Client: The target is an O-methyltransferase domain protein from Leptospira.

Target sequence: MFFLDADKESYPNYYPLILKLLKPGGLLIADNVLWGGSVSDPSHQEPSTIGIRKFNELVYNDPLVDVSLVPIADGVSLVRKR

Starting antibody Fv: VH: DVKLVESGGGLVKPGGSLKLSCAASGFTSNDGYESWVRQTPEKRLEWVAIIKYDESQKYYSDSVKGRFTISRDNAKNTLYLQMSSLKSEDTAMYYCTRWTTDPETGELVNYWGQGTSVTVSS VL: DIQMTQSPASLSASVGETVTITCRASGNIYEKVAWYQQKQGKSPQLLVYNADTLLDGVPSRFSGSGSGTQYSLKINSLQPEDFGSYYCQHFDLRHNTFGGGTKLEIK

In silico complex, binder last:
């Protein structure tokens, strides 16, 4: 199990590395994936918001993981490696 | 054992339609993703479409969007590609491919069929 | 869309040599790279995914590497059965682009 709660602009760079460390069936818990609502508002172009958008895109489009978004606080993604 | 078999290819005129099938045997049909990938006469590989096993997600390459429809029949464990408004650039060998997990080990496995040929010419 | 530039387009090598095939992506693809082998008259077969993860049953003389925009497939101690074509692919649910391919011929 890995818990991701680091600099948001680097989340996309951490993702492939974490997947390498996970075993099949392993879980990644990513915190702050809604980022106070800024992720869904295209007017927000801060590096942290862009980083979280890219992370969410990578995870959601990854056919080799299962993903669930839990809408508590700033959002938590549960990512299970297949 | 696991096997994917494509069928339904053939010769068709521009503007025509064709439906491809990919019959699967030895799979469970409750996880993973299935795709169509084509190989042109120039030997380039081109992704065509992908579908989740439960049909909840379907995506298409820009070159086929609006003309091709991916689907499956869960009861027959069969993947389909409905092609319409066919163009000469759709001429290719069409492969089905499947990403799934081995239920015993939990490890990823990837399977390809042998392909079915589609020729679009006047 | 991301463009995948694969090189070389063709390669001749002797049995026992080590060869490297490269793919350059037009932007960061976050190691979402697969490598395929296609033998003459056969369908493609997956060798490597996520840049460096070898599929079960693939000989250990194959290895993938890279990050960012630069990725490679290496074949150590080339065997006669290794000749054929090789393709890289940027791979996710919505974005799929193959490299142009490398034809590997045994001298």
């Amino acid at each position: 199990m890995f818990f991701l709660d680091a600099d948001k602009e680097s989340y996309p760079n951490y993702y492939p590395l974490i997947l390498k460390l996970l075993k099949p069936g392993g879980l990644l818990i990513a915190d702050n994936v809604l980022w106070g609502g800024s992720v869904s508002d295209p007017s927000h172009q801060e590096p942290s918001t862009i980083g979280i958008r890219k992370f969410n895109e990578l995870v959601y489009n990854d056919p080799l993981v299962d993903v669930s978004l839990v809408p508590i606080a700033d959002g938590v993604s549960l990512v299970r490696k297949r | 054992d696991v096997k994917l078999v494509e069928s339904g290819g053939g010769l068709v005129k521009p503007g025509g339609s064709l439906k491809l099938s990919c019959a699967a045997s030895g799979f469970t049909s409750n996880d993973g993703y299935e795709s169509w990938v084509r190989q042109t006469p120039e030997k380039r590989l081109e992704w065509v479409a992908i579908i989740k096993y439960d049909e909840s997600q379907k995506y298409y390459s820009d070159s086929v969007k609006g003309r091709f429809t991916i689907s499956r029949d869960n009861a027959k464990n069969t993947l389909y590609l409905q092609m319409s408004s066919l163009k000469s650039e759709d001429t290719a060998m069409y492969y089905c491919t499947r990403w799934t997990t081995d239920p015993e080990t939990g490890e990823l496995v990837n399977y390809w069929g042998q392909g079915t040929s589609v020729t679009v010419s006047s | 869309d991301i463009q995948m530039t694969q090189s070389p387009a063709s390669l001749s090598a002797s049995v026992g040599e080590t060869v490297t095939i490269t793919c350059r992506a037009s932007g960061n693809i976050y190691e979402k790279v697969a490598w395929y082998q296609q033998k003459q008259g056969k369908s493609p077969q997956l060798l490597v995914y996520n840049a460096d993860t070898l599929l079960d049953g693939v000989p250990s003389r194959f290895s993938g590497s890279g990050s960012g925009t630069q990725y490679s497939l290496k074949i150590n101690s080339l065997q006669p059965e290794d000749f054929g074509s090789y393709y890289c692919q940027h791979f996710d649910l919505r974005h799929n682009t193959f490299g142009g391919g490398t034809k590997l011929e045994i001298k």

Consultant: All the structures and outcomes here are computed predictions, judged at the binding interface, and none is measured.

Client: I number each chain sequentially, with H: for heavy, L: for light and no prefix for the target. What does L:Asn50Ser in CDR-L2 do?

Consultant: Predicted affinity is about the same, so the starting design remains the current lead. Asparagine and serine both only graze Lys20 and Leu64. Nearby, L:Lys32 trades its salt bridge with Asp62 for a hydrogen bond to the Leu58 backbone.

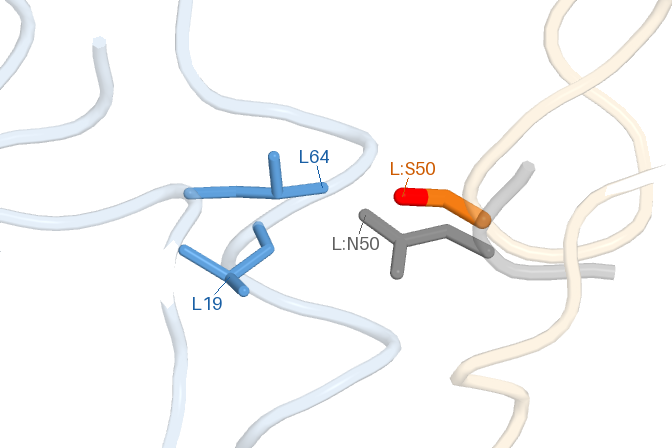
L:Asn50Ser beside Leu19 and Leu64, with the old side chain gray, the new one orange and target residues blue. These views use one predicted model apiece and draw its polar contacts as dashes; the text counts only contacts that most of the models share.

Client: How about L:Tyr30Gln, L:Glu31Gln and L:Lys32Phe together in CDR-L1?

Consultant: That is a poorer predicted binder, and it is set aside. In the current lead, L:Tyr30 lies against Pro12, Lys54 and Leu58, L:Glu31 meets Pro16 and forms a salt bridge with Lys20, and L:Lys32 pairs with Asp62. The variant cannot be placed reliably. Removing that ring and two complementary charges could explain the loss, but their shares are unknown.

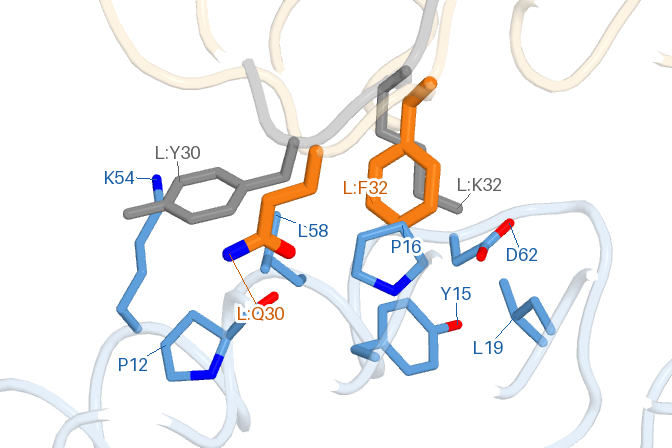
L:Tyr30Gln and L:Lys32Phe laid onto the earlier design's pose, near Pro12, Lys54, Leu58 and Asp62.

Client: And H:Gln57Arg in CDR-H2?

Consultant: Predicted affinity is higher, and this becomes the current lead. Glutamine hardly reaches Tyr60, whereas arginine rests against it and hydrogen-bonds to its backbone. The longer side chain probably helps by bringing its hydrogen-bond donors within reach of the carbonyl.

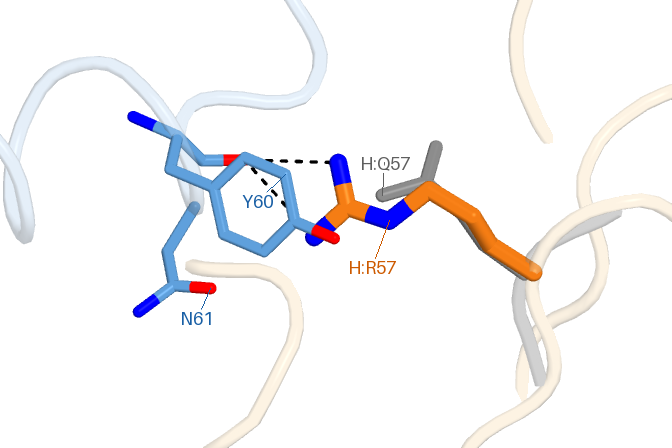
H:Gln57Arg with Tyr60 and Asn61.

Client: What happens with H:Tyr33Asp in CDR-H1, plus L:Tyr30Thr and L:Asn50Lys?

Consultant: Predicted affinity is far lower, so none is kept. The step removes one ring from Pro63 and another from the Pro12, Lys54 and Leu58 patch, and adds a charge where L:Asn50 skims Leu64. Lost aromatic packing is a plausible cause, though there is no dependable pose to show the new contacts.

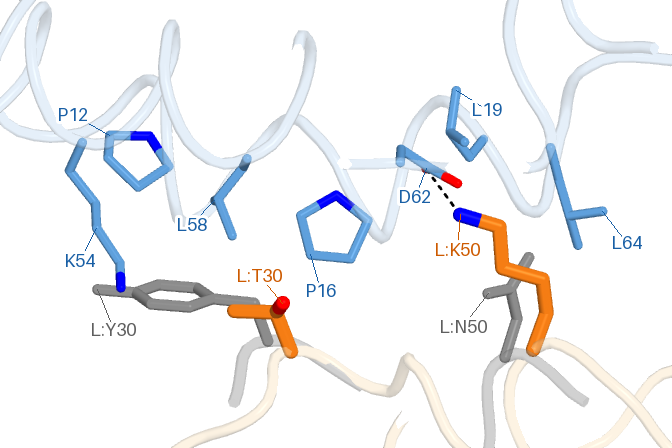
L:Tyr30Thr and L:Asn50Lys among Pro12, Lys54, Leu58 and Leu64.

Client: What about H:Tyr59Phe in CDR-H2, L:Asp52Tyr in CDR-L2 and L:Phe91Tyr in CDR-L3?

Consultant: Together they make a poorer predicted binder, and the current lead stands. H:Phe59 loses the tyrosine's faint contact with Tyr60. L:Tyr52 still lies against Lys20 but cannot form the aspartate's salt bridge. L:Tyr91 keeps the contacts with Pro63 and Leu64, bringing a hydroxyl to a nonpolar spot, and H:Leu108 loses touch with Arg82. No single replacement can be blamed.

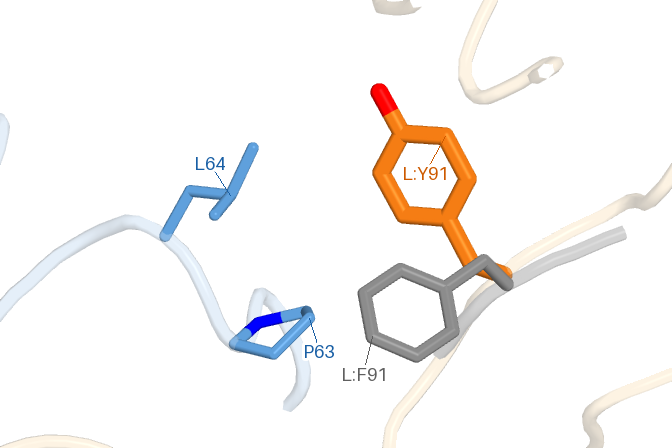
L:Phe91Tyr next to Pro63 and Leu64.

Client: How does H:Leu108Trp in CDR-H3 fare?

Consultant: Predicted affinity is lower, so leucine stays. Both side chains contact Leu64 and Arg82, and H:Arg57 even gains a hydrogen bond to Asn61. The contacts do not explain the drop, although the bulkier ring may fit less comfortably.

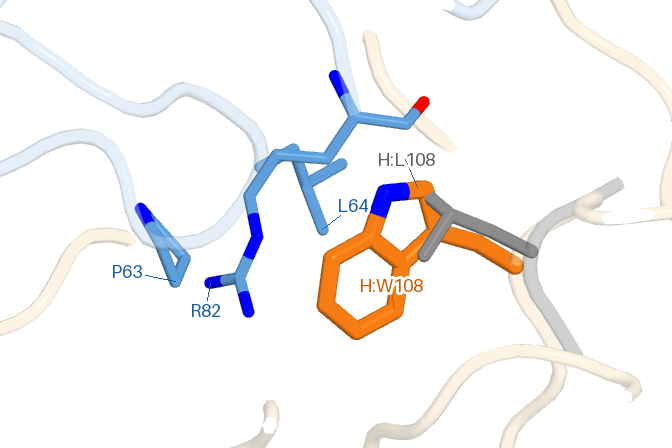
H:Leu108Trp with Pro63, Leu64 and Arg82.

Client: Suppose L:Tyr30Asp comes with L:Leu93Val and L:Arg94Phe in CDR-L3?

Consultant: The result is a far poorer predicted binder, and it is dropped. In the current lead, L:Tyr30 covers the patch around Leu58, L:Leu93 touches Asn61 and Pro63 and bonds backbone to backbone with Asn61, and L:Arg94 leans on Asn61. The variant's placement is uncertain, and this step alone cannot tell which site matters more.

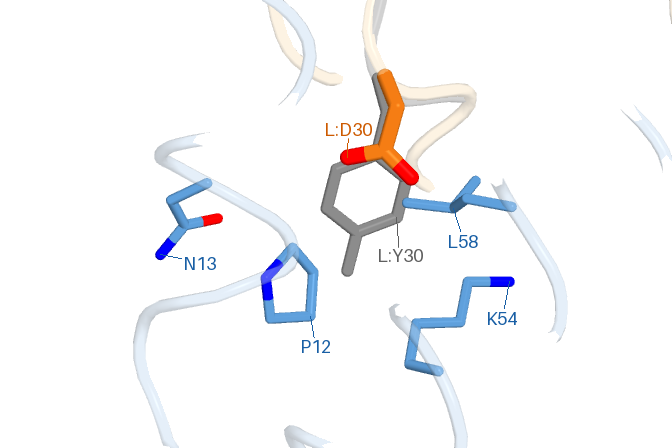
L:Tyr30Asp laid onto the earlier design's pose, with Pro12, Asn13, Lys54 and Leu58.

Client: And L:Asn50Pro with L:Leu93Lys and L:Arg94Leu?

Consultant: Predicted affinity is lower, and the current lead is unchanged. L:Pro50 sits more firmly on Leu64 than asparagine does. L:Lys93 keeps the leucine's contacts and adds packing on Asp62 and a hydrogen bond to its backbone, but puts a positive charge near Arg82. L:Leu94 only brushes Asn61. The heavy chain also loses packing, H:Tyr33 from Pro63, H:Trp99 from Leu64 and H:Leu108 from Arg82. Repulsion and these losses may outweigh the gains.

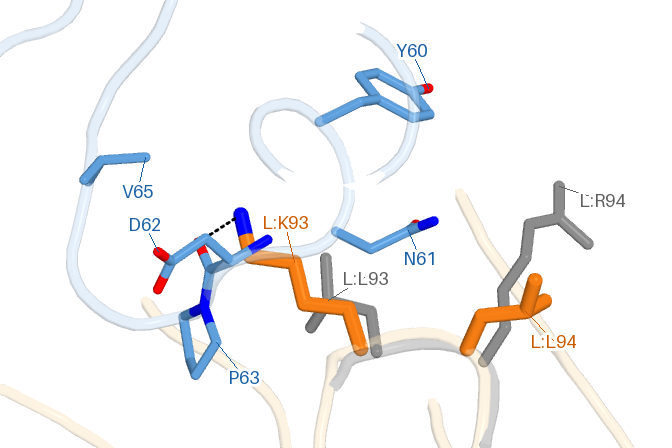
L:Leu93Lys and L:Arg94Leu along Tyr60, Asn61, Asp62 and Pro63.

Client: What does L:Tyr30Asp do by itself?

Consultant: It gives a far poorer predicted binder, so tyrosine is retained. This replacement alone is enough to leave no trustworthy pose, without any change in CDR-L3. A broad ring can cover Pro12, Leu58 and the hydrocarbon part of Lys54. A short, charged aspartate presumably cannot, even with that lysine nearby as a possible partner.

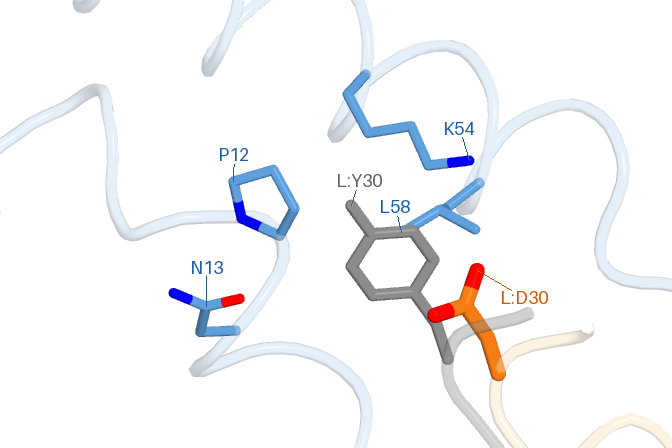
L:Tyr30Asp beside Pro12, Asn13, Lys54 and Leu58.

Client: How about H:Tyr33His and L:Phe91Gly, with L:Tyr49Val in the framework?

Consultant: Predicted affinity is lower, and all three are discarded. The original rings surround Pro63 and Leu64, with H:Tyr33 on the proline, L:Tyr49 on the leucine and L:Phe91 on both. Shrinking them together probably leaves this nonpolar pair poorly covered, but the modelled complex is too uncertain to confirm that.

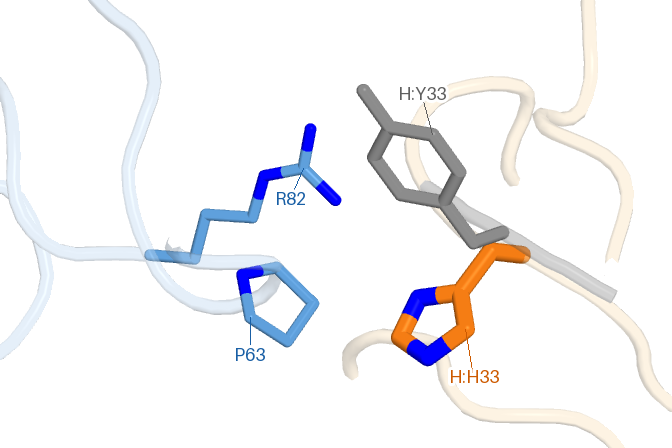
H:Tyr33His with Pro63 and Arg82.

Client: What comes of H:Gly32Leu in CDR-H1?

Consultant: It is a poorer predicted binder, so glycine stays. Leucine lies against Arg82, which glycine scarcely reaches, and H:Arg57 gains a hydrogen bond to Asn61. These added contacts do not account for the result. Perhaps the loop needs glycine's small size or backbone freedom.

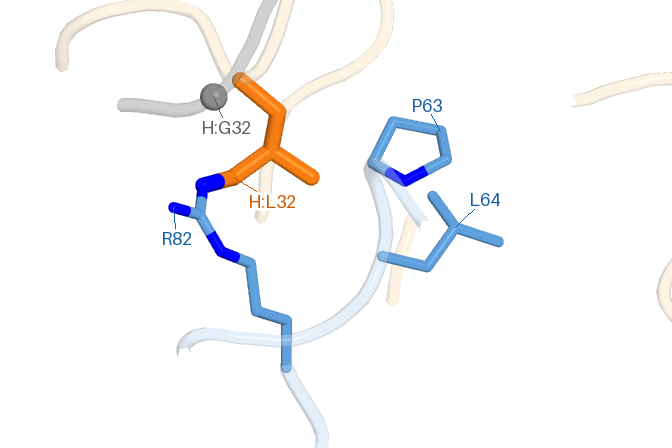
H:Gly32Leu near Pro63, Leu64 and Arg82.

Client: And L:Tyr49Met?

Consultant: Predicted affinity is essentially unchanged, and the replacement is not carried forward. Methionine takes over the tyrosine's contact with Leu64, while H:Leu108 loses its own contact there. This suggests that the position does not require an aromatic ring.

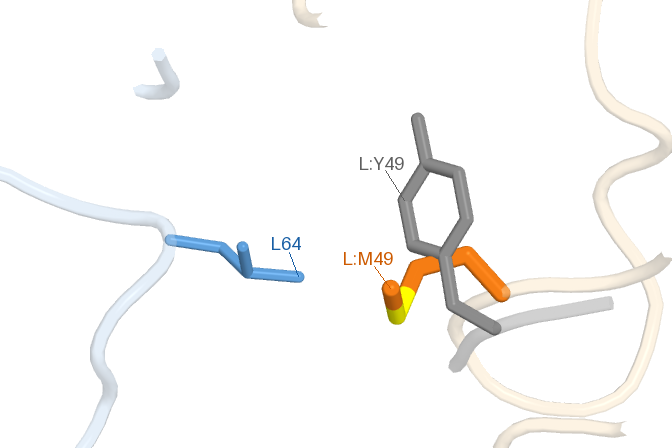
L:Tyr49Met beside Leu64.

Client: What does L:Asn50Trp do?

Consultant: It makes a comparable predicted binder, so the current lead keeps asparagine. In place of a glancing contact with Leu64, tryptophan spreads over Tyr15, Pro16, Leu19 and Asp62. L:Lys32 gives up its salt bridge with Asp62, instead resting against that residue and hydrogen-bonding to the Leu58 backbone. H:Leu108 loses its packing on Arg82, as does L:Asp92 on Asn61. The gains and losses may simply cancel.

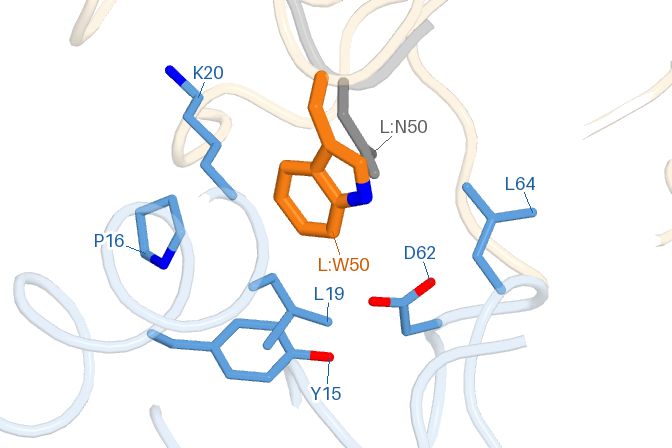
L:Asn50Trp among Tyr15, Pro16, Leu19 and Asp62.

Client: What if H:Gly32Tyr, H:Arg57Val and L:Tyr49Met are combined?

Consultant: Predicted affinity is far lower, and the step is abandoned. No reliable pose emerges. Valine lacks the reach and the donors that arginine offers Tyr60, and tyrosine adds bulk where H:Gly32 grazes Arg82. Since L:Tyr49Met alone makes little difference, the heavy-chain replacements are the likelier causes.

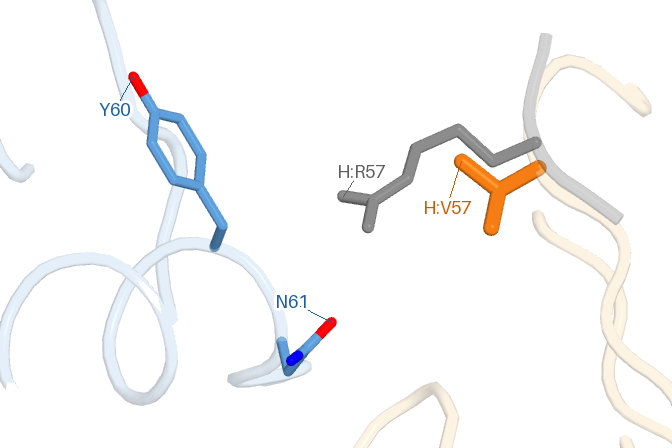
H:Arg57Val with Tyr60 and Asn61.

Client: How does L:Phe91Leu fare?

Consultant: It is a better predicted binder and becomes the current lead, with H:Gln57Arg still in place. Leucine keeps the contact with Pro63 but gives up Leu64. L:Lys32 gains packing against Asp62, while L:Asp92 eases off Asn61. The contacts give no clear reason, but a somewhat smaller nonpolar side chain may let its neighbors settle better.

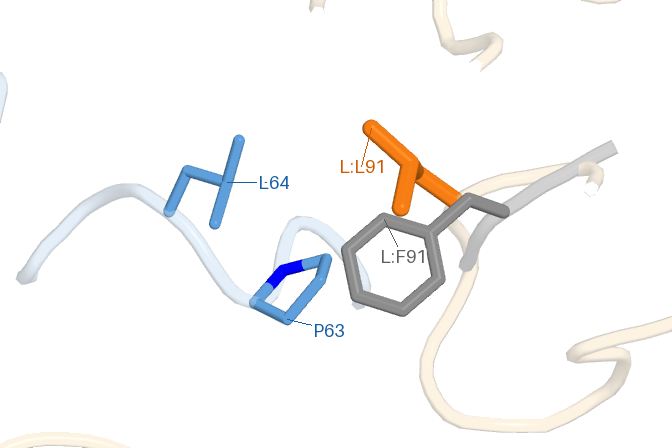
L:Phe91Leu next to Pro63 and Leu64.

Client: And L:Tyr49Arg and L:Asp52Tyr, with L:Asp92Asn in CDR-L3?

Consultant: Predicted affinity is higher, so all three enter the current lead. L:Arg49 preserves the contact with Leu64, presumably through its hydrocarbon stem. L:Tyr52 lies against Lys20 in place of a salt bridge, and L:Asn92, like the aspartate, only skims Asn61 and Pro63. Removing negative charge might suit the region around Asp62, but no replacement is tested alone. L:Asp52Tyr also appears in an earlier, poorer combination, so its own effect is unknown.

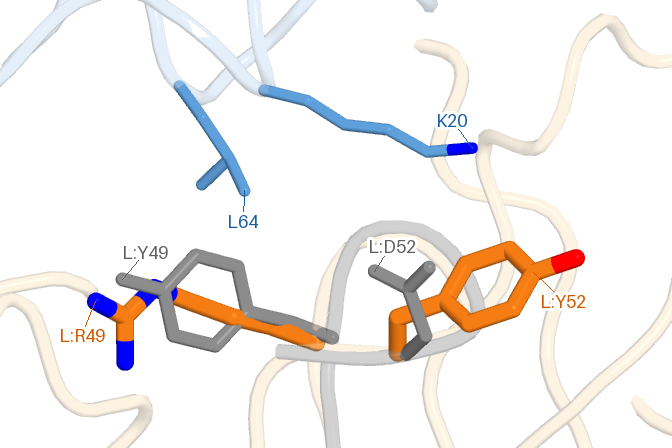
L:Asp52Tyr and L:Tyr49Arg with Lys20 and Leu64.

Client: Which design is best overall?

Consultant: The one carrying H:Gln57Arg, L:Tyr49Arg, L:Asp52Tyr, L:Phe91Leu and L:Asp92Asn. It is a far better predicted binder than the start, and its interface is modelled with confidence.

Final design: VH: DVKLVESGGGLVKPGGSLKLSCAASGFTSNDGYESWVRQTPEKRLEWVAIIKYDESRKYYSDSVKGRFTISRDNAKNTLYLQMSSLKSEDTAMYYCTRWTTDPETGELVNYWGQGTSVTVSS VL: DIQMTQSPASLSASVGETVTITCRASGNIYEKVAWYQQKQGKSPQLLVRNAYTLLDGVPSRFSGSGSGTQYSLKINSLQPEDFGSYYCQHLNLRHNTFGGGTKLEIK

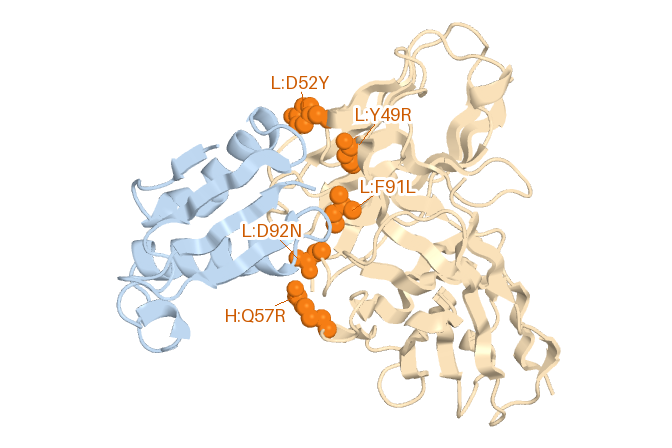
The whole final complex, with the target pale blue, the binder pale orange and the side chains that differ from the start as orange spheres.

Client: So what does this target want from a binder?

Consultant: The predictions favor nonpolar cover for the loop residues Pro63 and Leu64. H:Tyr33, L:Leu91 and L:Leu93 surround the proline, while H:Trp99, H:Leu108 and L:Arg49 meet the leucine. Fit seems to count for more than size, since leucine does better than phenylalanine at L:91 and better than tryptophan at H:108.

Beside that patch, they favor well-placed polar groups. A long hydrogen-bond donor, H:Arg57, reaches the Tyr60 backbone and Asn61, which also bonds to L:Arg94 and the backbone of L:Leu93. Salt bridges join L:Lys32 to Asp62, L:Glu31 to Lys20 and H:Asp31 to Arg82, though none of these binder residues is replaced alone. On the helices, the favored side chain is the ring of L:Tyr30 across Pro12, Lys54 and Leu58, and every variant lacking it has lower predicted affinity.

L:49 and L:50 tolerate more variety. The predictions argue against aspartate at L:30, bulk at H:32 and stripping several aromatic contacts at once, and more tentatively against a positive charge at L:93, near Arg82. Added contacts alone are no guarantee of higher predicted affinity.